Antibody recognition of the Lin-28B cold-shock domain

The target was the cold-shock domain of human protein lin-28 homolog B, an RNA-binding protein. Its site combined aromatic side chains on beta strands with charged and hydrophobic residues in the adjoining loops.

Target sequence: RGTGHCKWFNVRMGFGFISMINREGSPLDIPVDVFVHQSKLFMEGFRSLKEGEPVEFTFKKSSKGLESIRVTGP

Starting antibody Fv: VH: EVQLVQSGAEVKKPGSSVKVSCKASGGTFSLYENSWVRQAPGQGLEWMGAILPFIDFINYAQKFQGRVTITADESTSTAYMELSSLRSEDTAVYYCARGTIKSNYFDYWGQGTLVTVSS VL: NFMLTQPHSVSESPGKTVTISCTRSSGSIGSGDVQWYQQRPGSAPTTVIYENNKRPSGVPDRFSGSIDSSSNSASLTISGLKTEDEADYYCQSVDLSTKSFIFGGGTKLTVL

Structure prediction before any mutation:
Amino acid sequence: RGTGHCKWFNVRMGFGFISMINREGSPLDIPVDVFVHQSKLFMEGFRSLKEGEPVEFTFKKSSKGLESIRVTGP
Amino acid sequence: EVQLVQSGAEVKKPGSSVKVSCKASGGTFSLYENSWVRQAPGQGLEWMGAILPFIDFINYAQKFQGRVTITADESTSTAYMELSSLRSEDTAVYYCARGTIKSNYFDYWGQGTLVTVSS
Amino acid sequence: NFMLTQPHSVSESPGKTVTISCTRSSGSIGSGDVQWYQQRPGSAPTTVIYENNKRPSGVPDRFSGSIDSSSNSASLTISGLKTEDEADYYCQSVDLSTKSFIFGGGTKLTVL
Repeated sequence: RGTGHCKWFNVRMGFGFISMINREGSPLDIPVDVFVHQSKLFMEGFRSLKEGEPVEFTFKKSSKGLESIRVTGP
Repeated sequence: EVQLVQSGAEVKKPGSSVKVSCKASGGTFSLYENSWVRQAPGQGLEWMGAILPFIDFINYAQKFQGRVTITADESTSTAYMELSSLRSEDTAVYYCARGTIKSNYFDYWGQGTLVTVSS
Repeated sequence: NFMLTQPHSVSESPGKTVTISCTRSSGSIGSGDVQWYQQRPGSAPTTVIYENNKRPSGVPDRFSGSIDSSSNSASLTISGLKTEDEADYYCQSVDLSTKSFIFGGGTKLTVL
């Protein structure tokens, strides 16, 4: 549903934010932050992200704003 | 501009409790980890615990487990630390300090609250 | 949890260079970032180095930080010492397994 890159991820706390640059196939004029918890990372190896790492994801609205449901690599 | 303003000095008797407040201004309160660090007279810094409201995280140093309670009120942007069963060795300056959302250091410190425990 | 060990005190003359060590007892110094705080008498600590070697805005470039994996330690180096640098200095790191913050015991810097 969206694509972007990891804005930052705190490995100690297990959460971070994605900077969404495309939403529903359309580029955004201003990137939108999307919350990500490590439990929603569906990747090989250690469940974390590096700053700038490209991602594809689905998301929902929550009390945290936009929140990732499933995050993968491109 | 971020500021952390703590409640005033307190004098307490052994066996009682103290609750210190730390009001934050600036930033999104729930996203930042608020830590409590104390310093006994002439001694070093000692981390007591922290709260990060955004993910409902509370963590206490083992030394204080069972005596310390850390809470937060997001509506007032205020964190609290309560230390129970006070002893004379709990006499210290108590600091609140805010961690960054990206890394593991304190970028802002409160002014400190002197708690004196004496009979 | 691990310990961070600092010398109790160091002293040096104005204009000279001092290095304060911070040695980690178990696990790698590189597994958690190292921070350094300055504390003047009667004041709250302030950050002089974060993330091993970075300076916050307003901290002079004569303050530098490093880590050394072979000795499992971090160092704070202060060059061109000034009398206002006389303070207590604390290193700090994180135990990732417990998510705890760990402080070194502190070093009193005297500028003679």

Binder residues carry H: or L: for the heavy or light chain, and target residues have no prefix. Numbering is sequential along each chain. All structures and binding effects described here were computed, and experiments would be needed to confirm them.

In the starting model, the first reference, H:Phe54 of CDR-H2 lay against Phe17, Phe35 and Lys64. H:Leu52 and H:Ile55 covered Met13 and Phe15, while H:Ile101 and H:Lys102 of CDR-H3 met Trp8. The target's Arg12 formed a salt bridge with H:Glu33 and a hydrogen bond with H:Asn104, and rested against CDR-L3.

1. The swaps H:Glu33Asp, H:Phe57Ala and L:Val94Glu were together strongly disfavored by the calculation. No reliable pose emerged, so only the old contacts offered clues. Shortening H:Glu33 may have strained its salt bridge to Arg12, alanine removed the ring that met Met13, and glutamate put a charge where valine had packed against Arg12.

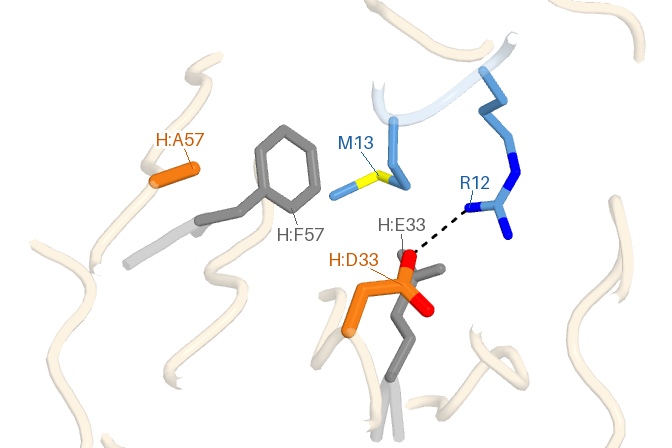
H:Glu33Asp and H:Phe57Ala are shown with old side chains in gray, new ones in orange, and the target's Arg12 and Met13 in blue. Throughout, dashed lines are the polar contacts of just the one model drawn; the description keeps to bonds found in a majority of the models.

2. Combining H:Leu31Lys, H:Leu52Asn and H:Phe54Leu was also heavily disfavored, and the antibody could not be placed with confidence. The original side chains had covered Met13, Phe15, Phe17 and Phe35. Polar or smaller replacements plausibly suited this hydrophobic surface less well, although no single swap could be blamed.

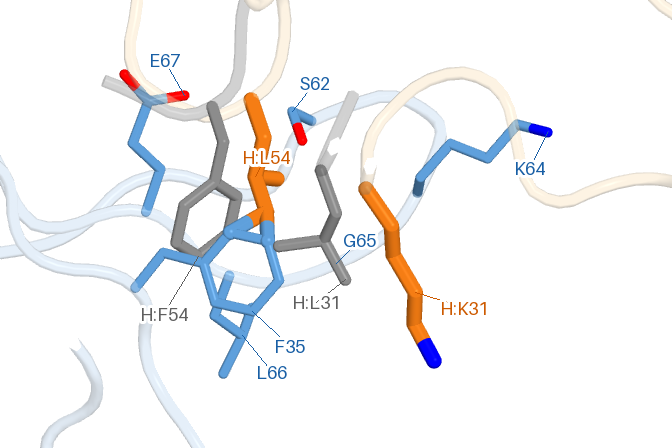
H:Phe54Leu and H:Leu31Lys are shown with Phe35, Ser62 and Lys64 through Glu67, the old binder overlaid on the new pose.

3. H:Ser103Asn, in CDR-H3, was slightly favored and gave the new reference. Both serine and asparagine only grazed Asn10. Nearby, the backbone of H:Ile101 gained a hydrogen bond to Asn10, while H:Ile55 lost contact with Met13. Any benefit was probably indirect, perhaps through the shape of the loop.

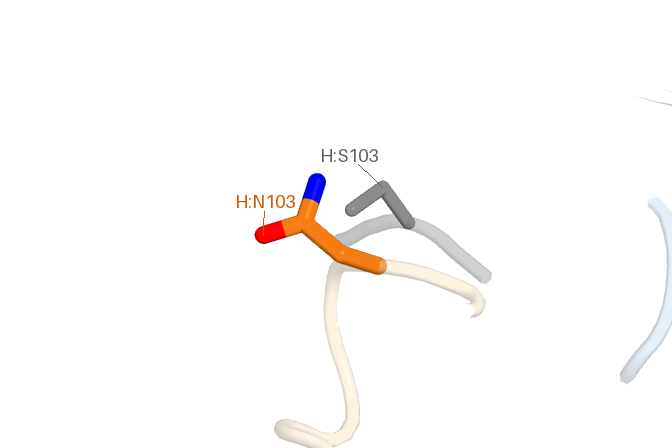
H:Ser103Asn is shown with no target residue close enough to draw.

4. The design with H:Phe54Leu, H:Ile101Met and L:Phe101Ile was disfavored. H:Leu54 reached Phe15 and made a backbone hydrogen bond to Lys64, but lacked the contact with Phe17. H:Met101 kept Trp8 and Asn10 but gave up Phe15, and H:Asn104 lost a hydrogen bond to Asn10. L:Ile101 still lay against Arg12. Poorer coverage of the aromatic strands was one possible cause.

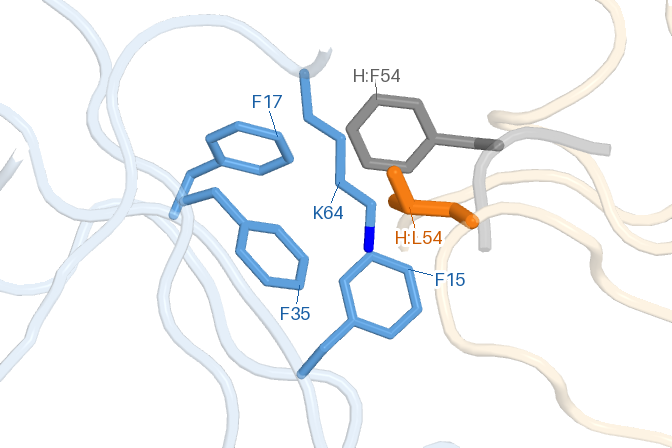
H:Phe54Leu is shown among Phe15, Phe17, Phe35 and Lys64.

5. When H:Phe54Leu and H:Ile101Met were joined by H:Asn103Gly, the calculation again disfavored the result. This time leucine touched Phe15, Phe17 and Phe35 but left Lys64, which bonded instead to H:Glu74 and the backbone of H:Pro53. Methionine again lost Phe15, glycine only brushed the target, and H:Asn104 lost its bond to Asn10 and its packing against Arg12. The new polar contacts apparently did not compensate.

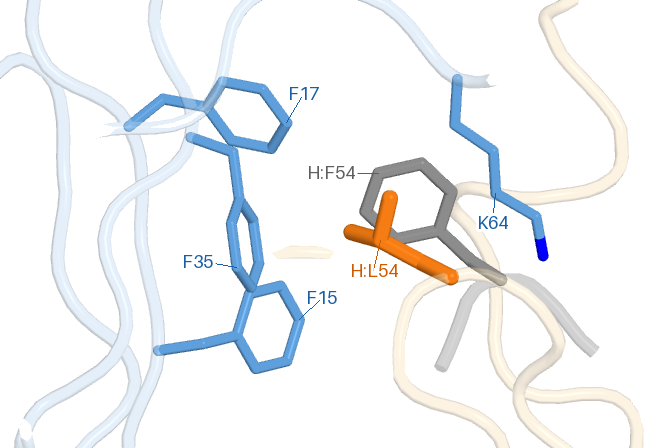
Phe15, Phe17, Phe35 and Lys64 are drawn around H:Phe54Leu.

6. H:Phe54Ala, H:Lys102Gln and L:Val94Pro were strongly disfavored as a set, leaving no trustworthy pose. Alanine could hardly fill the space of a ring beside Phe17 and Phe35. Glutamine shortened and neutralized a side chain that had met Trp8, and proline may have distorted CDR-L3 beside Arg12.

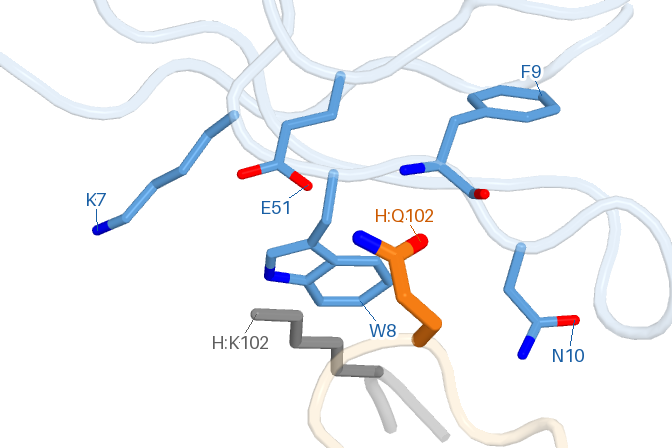
H:Lys102Gln is shown with Lys7, Trp8, Phe9, Asn10 and Glu51.

7. H:Ile101Leu and H:Lys102Met, with the reversion H:Asn103Ser, were probably disfavored. The swapped positions kept their partners among Trp8, Asn10 and Phe15, and H:Leu31 gained contact with Phe17. However, H:Asn104 again lost its bond to Asn10 and its packing against Arg12, suggesting a subtly poorer fit of CDR-H3.

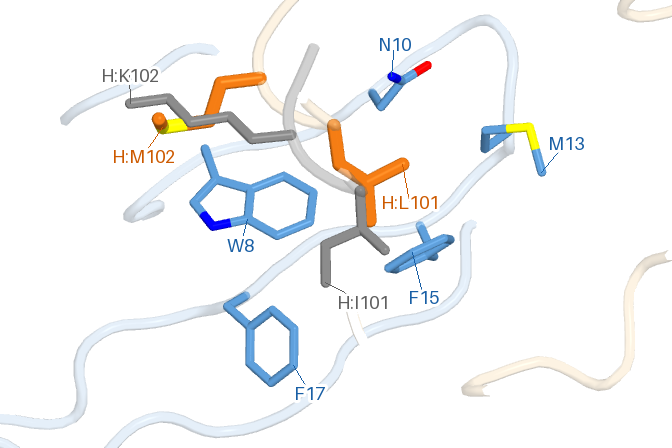
H:Ile101Leu and H:Lys102Met appear with Trp8, Asn10, Met13, Phe15 and Phe17.

8. L:Lys99Thr was neither favored nor disfavored, and the reference stood. Like lysine, threonine lay against Arg12 and hydrogen-bonded to it through the backbone. A main-chain bond needs no particular side chain, which probably explained the tolerance.

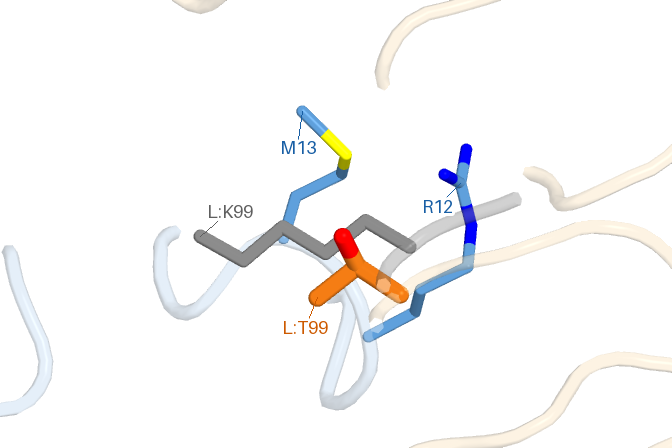
L:Lys99Thr is shown beside Arg12 and Met13.

9. Tested alone, L:Phe101Ile was neutral and was not kept. Isoleucine preserved the packing against Arg12, so an aromatic ring seemed unnecessary here. H:Ile55 regained Met13 while H:Ile101 lost its bond to Asn10. This result pointed to the heavy-chain swaps as the likelier liability in design 4.

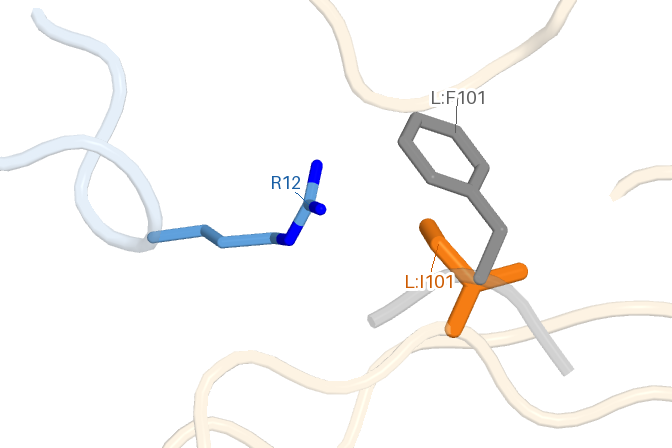
L:Phe101Ile is shown beside Arg12.

10. H:Leu52Asn, H:Ile101Arg and L:Lys99Gly were slightly favored by the calculation, and all three entered the reference. Arginine kept Trp8 and the backbone bond to Asn10 while trading Phe15 for Phe17; its long chain and flat cationic tip generally suit aromatic surfaces. H:Lys102 gained a salt bridge to Glu51, and the H:Asn103 backbone bonded to Asn10. Glycine retained the backbone bond to Arg12, H:Asn52 only skimmed the target, and H:Glu33 replaced H:Phe57 against Met13. The contribution of each swap remained unresolved.

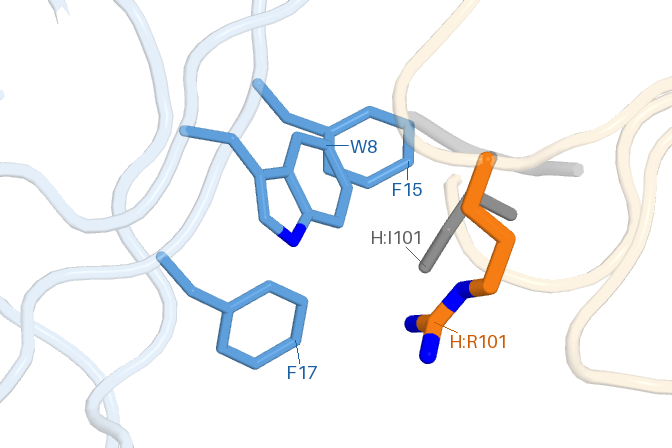
H:Ile101Arg is shown with Trp8, Phe15 and Phe17.

11. The combination of H:Phe54Leu, H:Phe57Met and H:Asn104Asp was disfavored. Aspartate formed a salt bridge with Arg12, but leucine lost Phe17 and H:Lys102 lost its bridge to Glu51. Methionine scarcely reached Met13. Leucine at H:54 had now appeared in several disfavored designs, which suggested a need for the ring without isolating it.

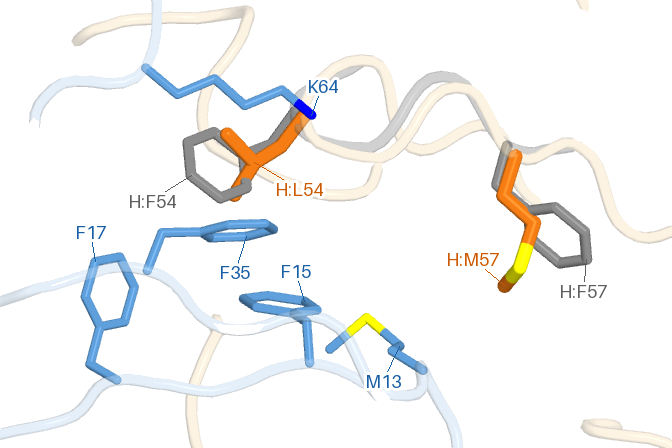
H:Phe54Leu and H:Phe57Met appear with Met13, Phe15, Phe17, Phe35 and Lys64.

12. L:Asp33Pro, in CDR-L1, made no appreciable difference and was not carried forward. Neither residue held a stable contact with the target, and the accompanying shifts around Asn10, Met13 and Phe35 brought no evident net gain.

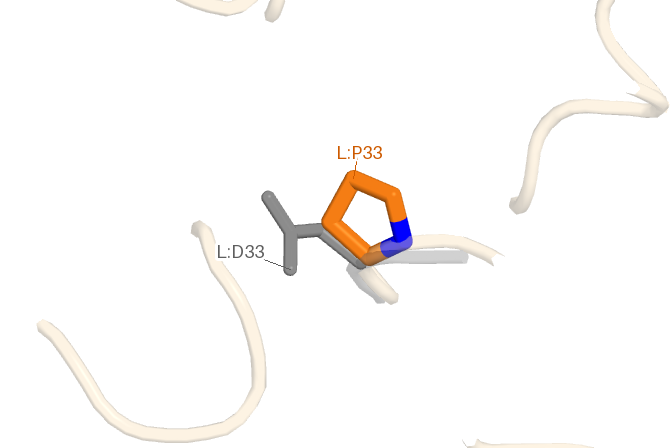
L:Asp33Pro is shown with no target residue within drawing distance.

13. To H:Asn34Tyr the calculation was likewise indifferent, leaving the reference unchanged. This CDR-H1 position made no lasting target contact with either side chain. H:Asn52 and H:Ile55 picked up packing against Met13, without apparent benefit.

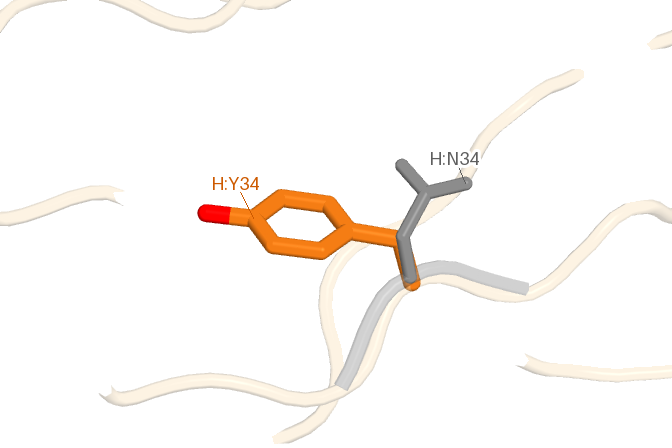
H:Asn34Tyr appears with no target residue near enough to include.

14. H:Arg101Trp, L:Gly99Gln and L:Phe101Gln together were sharply disfavored, and no dependable pose was found. A bulky, rigid tryptophan may not have fitted where arginine had met Trp8 and Phe17. Alternatively, polar glutamine at L:101 may have failed to supply the packing against Arg12 that phenylalanine and isoleucine both provided.

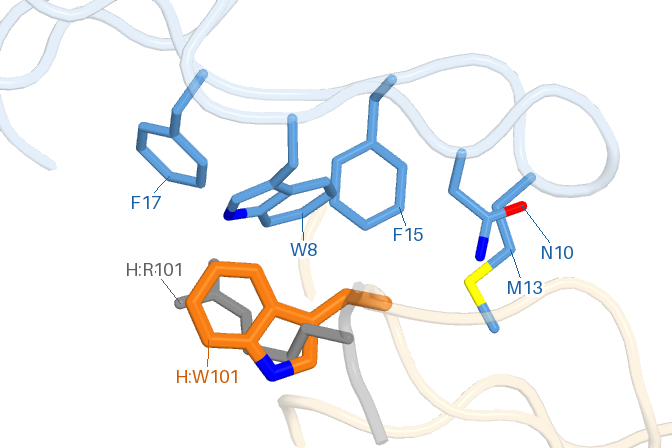
H:Arg101Trp is shown with Trp8, Asn10, Met13, Phe15 and Phe17.

15. On its own, L:Gly99Gln came out level with the reference and was not adopted. Glutamine kept the backbone bond to Arg12, packed against it and added a hydrogen bond to its main chain, while some heavy-chain packing on Phe17 and Phe35 lapsed. The other two swaps thus became the likelier causes of the result in design 14.

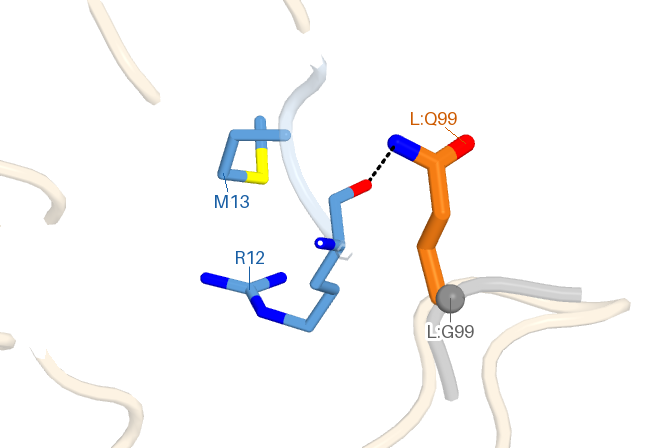
L:Gly99Gln is shown beside Arg12 and Met13.

16. The single swap H:Phe54Tyr was strongly disfavored by the calculation. Tyrosine still met Phe15, Phe17, Phe35 and Lys64, and added a backbone bond to Lys64. Elsewhere, the losses included H:Arg101 against Phe17 and the H:Asn103 bond to Asn10. These contacts did not readily explain so large a penalty. One inference was that the added hydroxyl was costly to bury among hydrophobic rings.

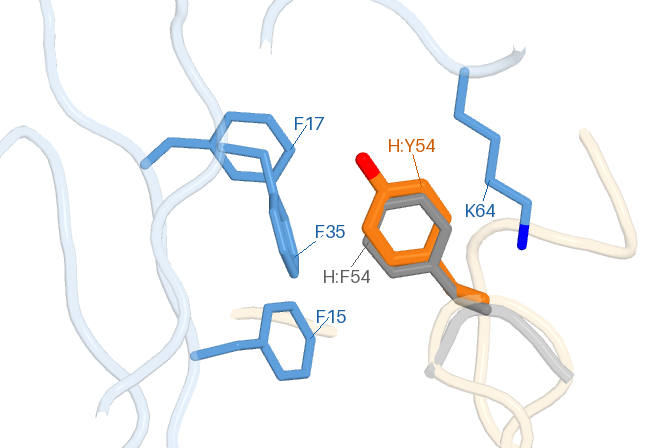
H:Phe54Tyr is shown among Phe15, Phe17, Phe35 and Lys64.

17. H:Thr28Ile, H:Phe57Met and H:Thr100Ala were favored together and were carried forward. Positions H:28 and H:57 had no stable target contact before or after, and H:100 continued merely to graze Met13. The H:Asn103 backbone lost its bond to Asn10. The contacts therefore left the gain unexplained, and it could not be assigned to any one swap.

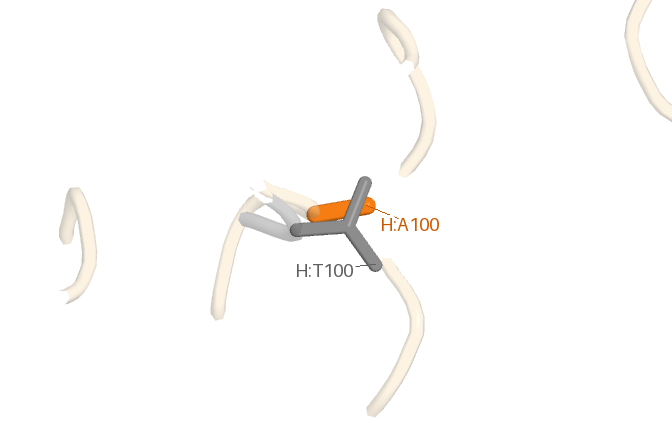
H:Thr100Ala is shown with no target residue close enough to draw.

Design 17 was the best overall and was strongly favored over the start, with moderate confidence in its predicted interface. It carried H:Thr28Ile, H:Leu52Asn, H:Phe57Met, H:Thr100Ala, H:Ile101Arg, H:Ser103Asn and L:Lys99Gly.

Final antibody Fv: VH: EVQLVQSGAEVKKPGSSVKVSCKASGGIFSLYENSWVRQAPGQGLEWMGAINPFIDMINYAQKFQGRVTITADESTSTAYMELSSLRSEDTAVYYCARGARKNNYFDYWGQGTLVTVSS VL: NFMLTQPHSVSESPGKTVTISCTRSSGSIGSGDVQWYQQRPGSAPTTVIYENNKRPSGVPDRFSGSIDSSSNSASLTISGLKTEDEADYYCQSVDLSTGSFIFGGGTKLTVL

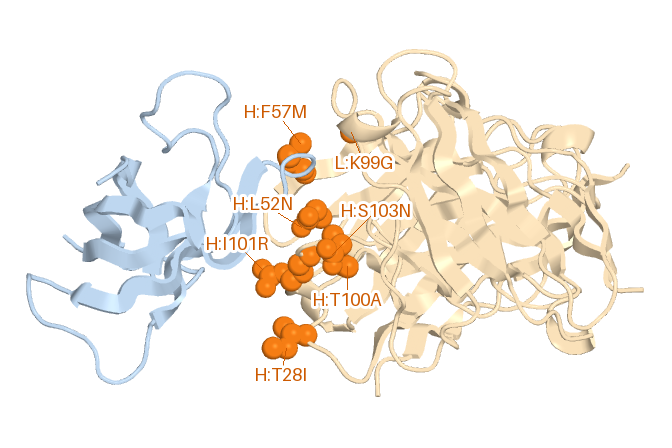
The final complex is shown with the target in pale blue, the binder in pale orange, and side chains that differ from the start as orange spheres.

The predictions favored a binder that covered the aromatic strands and enclosed Arg12. The clearest preference was for phenylalanine at H:54, against Phe15, Phe17, Phe35 and Lys64, with hydrophobic H:Ile55 beside it. At Trp8, the best design used the long, positively charged H:Arg101 and H:Lys102, which also reached Phe17 and Glu51, respectively. Around Arg12, it kept acidic H:Glu33, hydrogen-bonding H:Asn104, and a nonpolar wall of L:Val94, L:Leu96 and L:Phe101, the last replaceable by isoleucine. L:99 bonded through its backbone and accepted varied side chains.

The swap most clearly to avoid, by these predictions, was tyrosine at H:54. Leucine or alanine there, tryptophan or methionine at H:101, uncharged residues at H:102, and polar residues or proline in the wall around Arg12 were also suspect, although they were tested only in combinations.